Researcher: The surface this nanobody covers takes in strands, neighbouring loops and part of a helix on its target, a response regulator from Cytophagales, possibly just one domain of it.

The target sequence: MMKKVECILLVDDDEATNYLNELMITELDLTEHLLQARNGKMALDLLQEHARQHQRLPNLILIDINMPVMDGFAFINAYRQLNLHSNPSLIAVLTTSPNASDMERVRNIGINDYIVKPLTEQILLKLLEKL

The starting nanobody: EVQLQESGGGLVQAGGSLRLSCAASGRTSSLGSMGWFRQAPGKEREFVAEIYLTIGRTYYADSVKGRFTISRDNAKNTVYLQMNSLKPEDTAVYYCAAASKTSLLFGYWGQGTQVTVSS

Backbone model:
Amino acid sequence: MMKKVECILLVDDDEATNYLNELMITELDLTEHLLQARNGKMALDLLQEHARQHQRLPNLILIDINMPVMDGFAFINAYRQLNLHSNPSLIAVLTTSPNASDMERVRNIGINDYIVKPLTEQILLKLLEKL
Amino acid sequence: EVQLQESGGGLVQAGGSLRLSCAASGRTSSLGSMGWFRQAPGKEREFVAEIYLTIGRTYYADSVKGRFTISRDNAKNTVYLQMNSLKPEDTAVYYCAAASKTSLLFGYWGQGTQVTVSS
Repeated sequence: MMKKVECILLVDDDEATNYLNELMITELDLTEHLLQARNGKMALDLLQEHARQHQRLPNLILIDINMPVMDGFAFINAYRQLNLHSNPSLIAVLTTSPNASDMERVRNIGINDYIVKPLTEQILLKLLEKL
Repeated sequence: EVQLQESGGGLVQAGGSLRLSCAASGRTSSLGSMGWFRQAPGKEREFVAEIYLTIGRTYYADSVKGRFTISRDNAKNTVYLQMNSLKPEDTAVYYCAAASKTSLLFGYWGQGTQVTVSS
């Protein structure tokens, strides 16, 4: 049974990906809050302000590993160094890379959800079931 | 813009109850969640309770679980904090806060209402 979650954060510099994912999430009415960041630095700044205000983290963060400014690996490392007062987010990598080296690197930093674009409704609903 | 106005604070004996109200006005349809924070003299502002306005899910600080209940009346754009079994440690200024659907952060704040619990 799928239930609506509190917050989903999309982190991707690709406007088309952000638009399509936003449309899918909105049409399925999956979350109370939907946040977007165009790079890892913007995403990190949002979460650091949350830590300062002692607010809950997003339930789900979908992040591309290949981004300008701050890539997804750097973001995930910085995210884990935050002093947070709520349950950690489920982090899933959503990327165009089917590269086994990238997949292994993601698993080595403890992320088990590596998704090659495009994100489908079925995959998204399976992610949300883990919450 | 969204404006928040608290009411219901006052003086109460330990063990007693109060109900706080927070009325939201302005662009209230943009709000995803509302909550309560409090600040005691000489302490940092701390989270008390939060409600997600559409899904109705609630969250509480450990120090108030079982004693405080947050609820909403969407028709009146109002949230409530029912405070039971009050303790002197609950004495603080209580602030209503709200977050838009596109933000993680409480960006709207009320002026605060004083709650004083005497022994």

Numbering is sequential along each chain, with no antibody scheme. How should I read the outcomes?

Modeller: The structures, and every verdict on what a change does to binding, come from computation rather than measurement.

Researcher: In CDR2, binder T54 hydrogen-bonds to target E32 through both backbone and side chain. What does T54→S do?

Modeller: It is predicted to strengthen binding, and this variant becomes the current lead. Serine keeps the backbone bond to target E32 and trades the other for a bond to target K4. Losing the methyl may let the hydroxyl reorient.

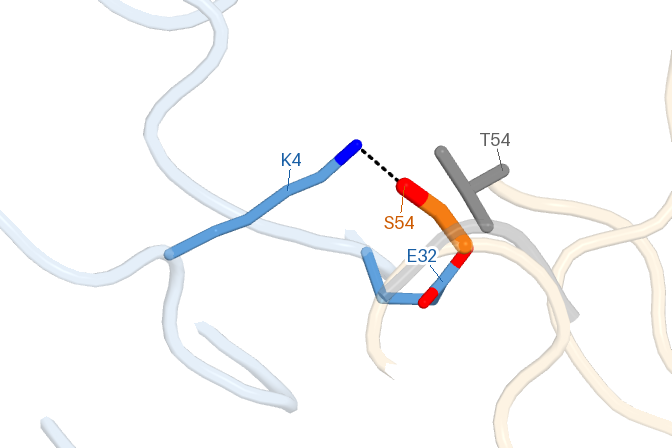
Binder T54→S beside target K4 and E32, with the old side chain gray, the new one orange and target residues blue. Here and below, any dashes link polar atoms that lie close in one sampled model; a bond that most other predictions lack is treated as absent in the text.

Researcher: What about S33→T in CDR1 with S100→R in CDR3? Both serines hydrogen-bond to target H33, S100 by a backbone bond.

Modeller: Predicted affinity increases, so both changes carry forward. Both bonds persist, while binder L104 loses a backbone hydrogen bond to target H50. These contacts don't explain the gain, and neither change can be credited alone.

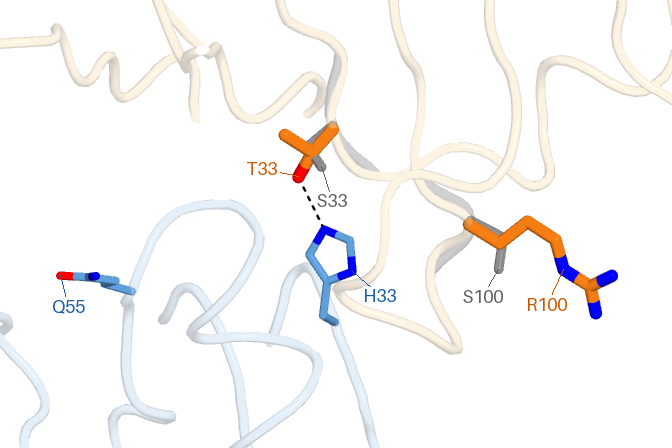
Binder S33→T and S100→R with target H33 and Q55.

Researcher: Binder Y52 in CDR2 rests against target E6, E32 and H33. How does Y52→I fare?

Modeller: It is predicted to bind far worse than the current lead, and no reliable pose emerges. Isoleucine is hydrophobic, but probably cannot span those three residues as the broad aromatic ring does.

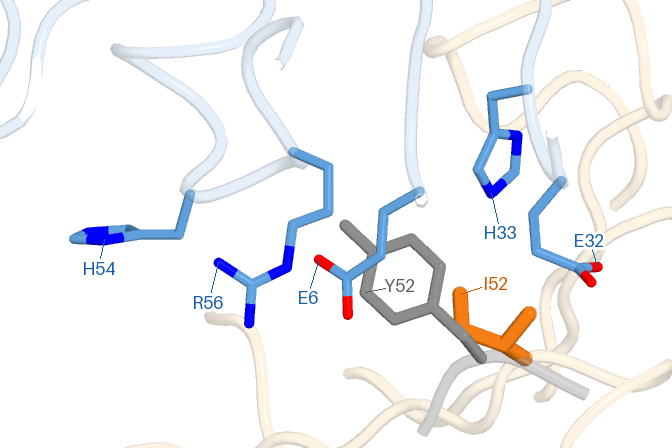
Binder Y52→I among target E6, E32 and H33.

Researcher: And Y52→S, replacing the same ring with a small polar group?

Modeller: That is also a much poorer predicted binder, with no dependable placement. A hydroxyl on a short side chain seems no substitute for tyrosine's reach and packing surface, so Y52 stays.

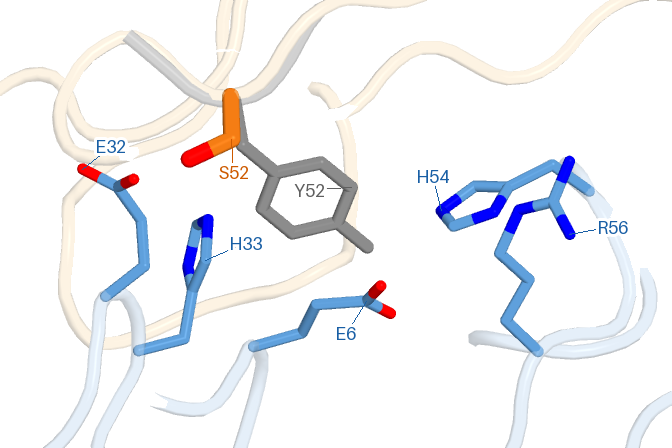
Binder Y52→S, laid onto the earlier design's pose, near target E6, E32 and H33.

Researcher: In CDR3, binder S103 makes a backbone hydrogen bond to target H33. What follows from S103→L?

Modeller: Predicted affinity decreases sharply, and the complex cannot be modelled with confidence. Even a backbone bond depends on the side chain fitting, and leucine may be too bulky to let the loop sit close.

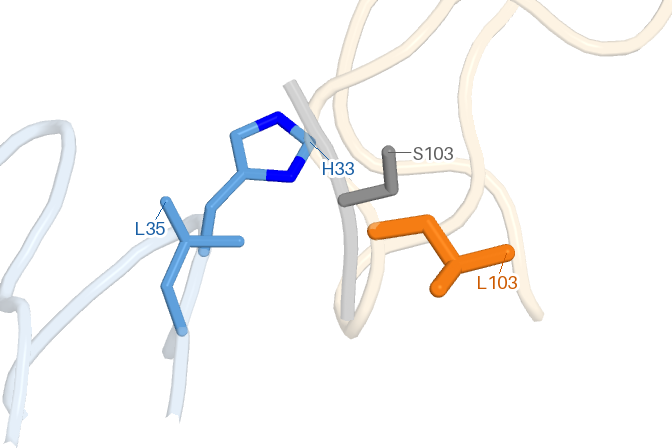
Binder S103→L beside target H33 and L35.

Researcher: Binder A99, also in CDR3, only grazes target H33. What happens with A99→Y?

Modeller: The change is predicted to be very harmful. Tyrosine packs against and hydrogen-bonds to target Q53 and H54, but binder S103 loses its backbone bond to target H33. The ring may displace the loop, costing more than its new contacts return.

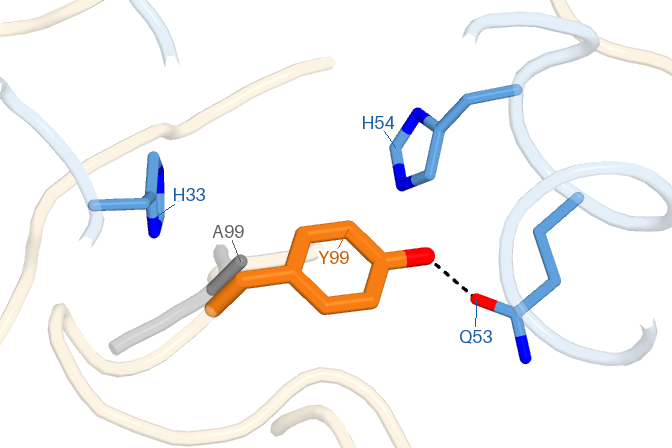
Binder A99→Y with target H33, Q53 and H54.

Researcher: Further along CDR3, L105 lies against E49 and H50 on the target's helix. How does L105→T compare?

Modeller: This variant is predicted to bind better and becomes the current lead. Threonine touches only target E49, while binder F37 in the framework gains packing against target Q53. A smaller, more polar residue may suit this polar patch and let the framework settle closer.

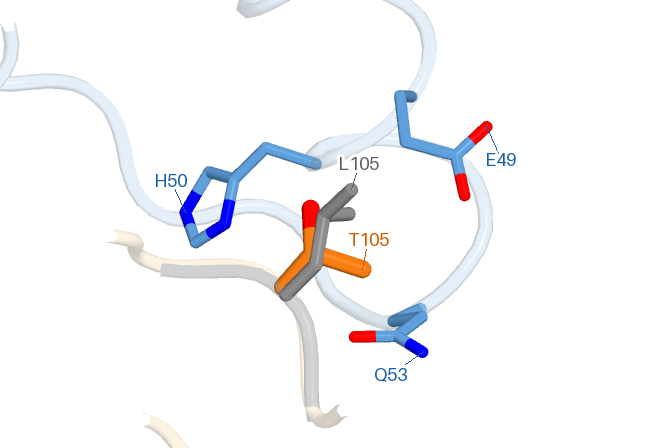
Binder L105→T near target E49, H50 and Q53.

Researcher: Suppose Y59→E in CDR2 comes with S103→H. The tyrosine hydrogen-bonds to target E6 and packs against E6 and R56, and the serine has its backbone bond to target H33.

Modeller: Together they are predicted to weaken binding greatly, leaving no trustworthy pose. Glutamate could repel target E6, and histidine could crowd the loop, but their effects can't be separated.

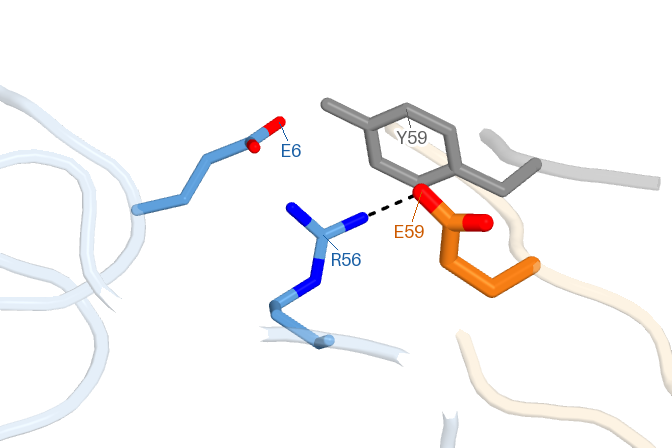
Binder Y59→E beside target E6 and R56.

Researcher: What of I55→P with L104→M? In CDR2, I55 covers target K4, V5, E6 and E32, with a backbone bond to E32. In CDR3, L104 nestles against target C7, H33, L35 and H50.

Modeller: The variant is a far poorer predicted binder, and its placement is uncertain. Proline lacks an amide hydrogen and restricts the backbone, while flexible methionine may fit leucine's site less snugly. Either or both could be responsible.

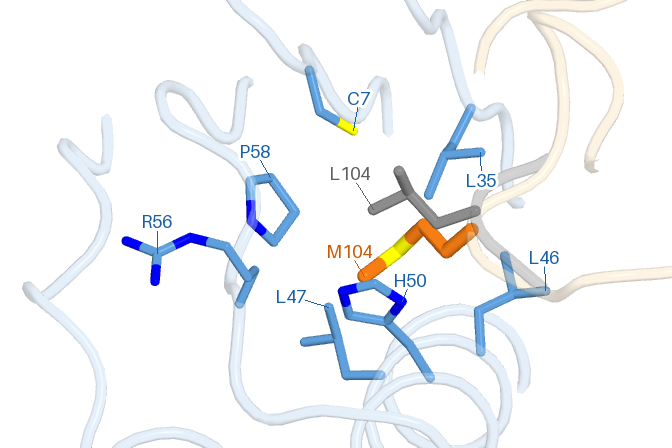
Binder L104→M, laid onto the earlier design's pose, among target C7, L35 and H50.

Researcher: How about S54→T with A99→S? Binder S54 bonds to target K4 and E32, while A99 just brushes target H33.

Modeller: Predicted affinity decreases, so the current lead stands. Threonine regains its second hydrogen bond to target E32 but merely packs against K4, and binder S99 still hardly meets target H33. Undoing the earlier serine change plausibly accounts for the loss, though position 99 may contribute.

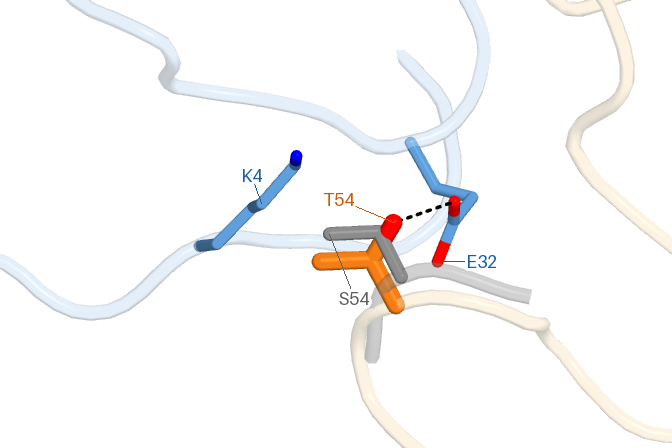
Binder S54→T with target K4 and E32.

Researcher: What does A99→Y do now that the current lead carries T105? The alanine still makes only glancing contact with target H33.

Modeller: Again it is predicted to bind much worse, this time without a credible pose. Shrinking binder residue 105 apparently makes no room for a ring at 99.

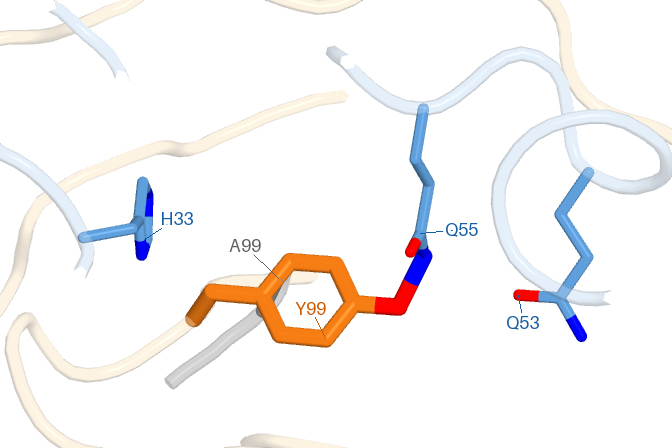
Binder A99→Y near target H33, Q53 and Q55.

Researcher: In CDR1, binder G32 skims target E32 and H33. What is the effect of G32→R?

Modeller: It is predicted to be highly harmful, and no binding arrangement is well supported. Although the target glutamate offers an opposite charge, this spot may need glycine's small size or backbone freedom.

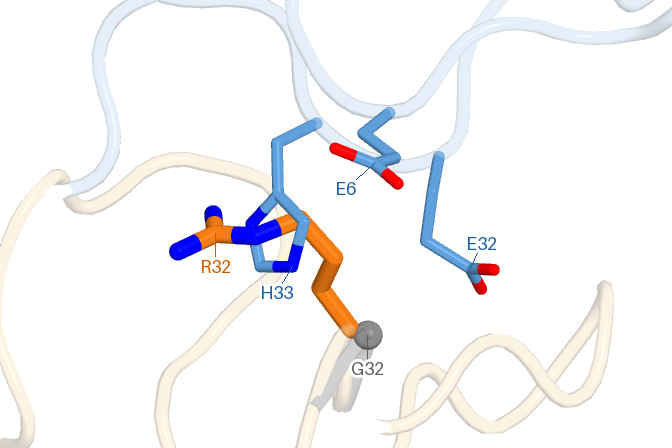
Binder G32→R, laid onto the earlier design's pose, near target E6, E32 and H33.

Researcher: Binder E50 in CDR2 has marginal contact with target H54 and R56. What about E50→R?

Modeller: Predicted affinity decreases steeply. Arginine scarcely reaches target H54 and Q55, and target Q53 loses both its packing with binder F37 and its backbone bond with binder F106. A longer, positive side chain near target R56 may push this part of the interface apart.

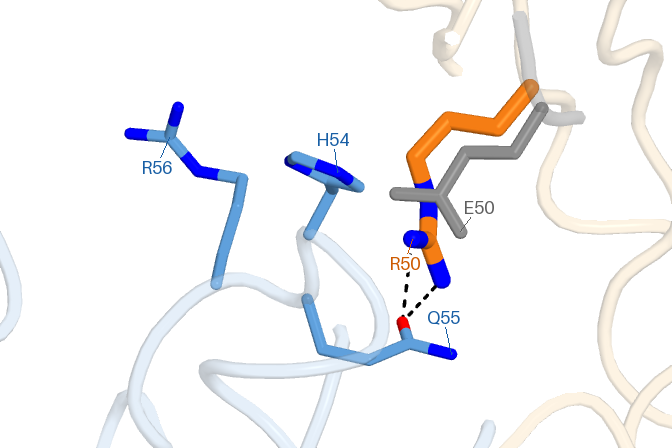
Binder E50→R beside target H54, Q55 and R56.

Researcher: Back at binder S103, with its backbone bond to target H33, how does S103→I do?

Modeller: It is predicted to weaken binding severely, with no convincing pose. Isoleucine branches closer to the backbone than leucine, yet both fare badly, suggesting that hydrophobic bulk of either shape fits poorly here.

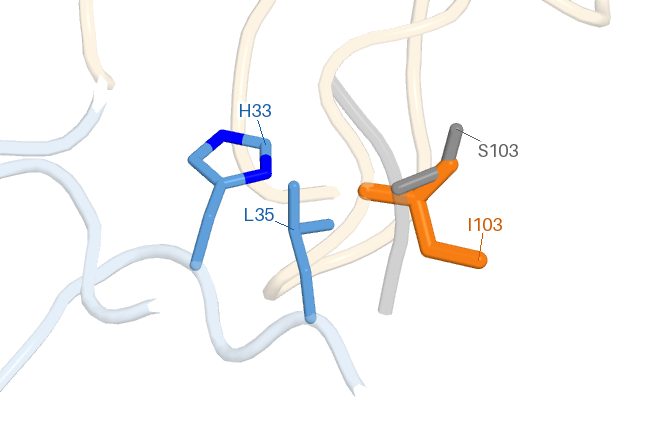
Binder S103→I, laid onto the earlier design's pose, with target H33 and L35.

Researcher: And G32→A with S54→T? The glycine lightly contacts target E32 and H33, and the serine hydrogen-bonds to target K4 and E32.

Modeller: This variant is predicted to bind far worse, and its contacts can't be assigned reliably. Threonine was already the less favored residue at 54, and alanine may add strain where glycine fits, but the pair doesn't reveal each one's share.

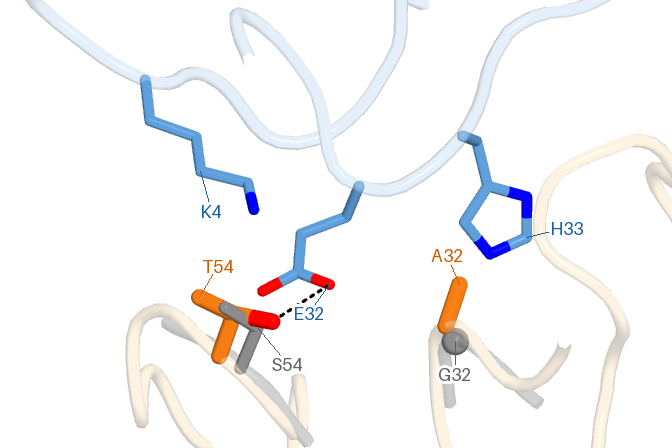
Binder G32→A and S54→T near target K4, E32 and H33.

Researcher: Which design comes out best overall?

Modeller: The one carrying S33→T, T54→S, S100→R and L105→T. It is predicted to bind far better than the starting nanobody, with moderate confidence in its modelled interface.

Its sequence: EVQLQESGGGLVQAGGSLRLSCAASGRTSSLGTMGWFRQAPGKEREFVAEIYLSIGRTYYADSVKGRFTISRDNAKNTVYLQMNSLKPEDTAVYYCAAARKTSLTFGYWGQGTQVTVSS

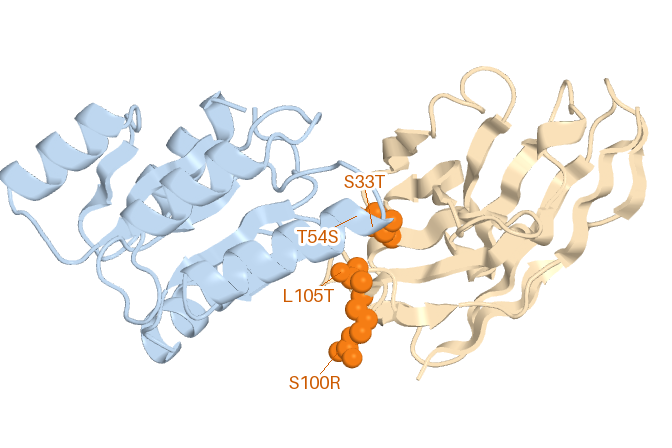
The whole final complex, with the target pale blue, the binder pale orange and side chains that differ from the start as orange spheres.

Researcher: So what does this target want from a binder?

Modeller: Around target K4, E6 and E32, the predictions favor a CDR2 with an aromatic ring at 52 and a small hydroxyl side chain at 54. The best design also keeps I55 for packing, Y59 for packing and a hydrogen bond, and R57 for a salt bridge to target E6, although R57 sits near the like charge of target K3. No variant isolates those three.

Along the target strand, binder T33 hydrogen-bonds to H33, while binder R100, K101 and S103 make backbone bonds to target H33 or L34. Binder L104 supplies hydrophobic packing by target C7 and L35. Against the helix, the predictions favor threonine over leucine at binder 105, with the aromatic binder residues F37, F47 and F106 covering target Q53 and H54.

They disfavor losing the binder's ring at 52, adding bulk at 32, 99 or 103, and placing arginine at 50. A residue that makes little contact here may still have no room to grow.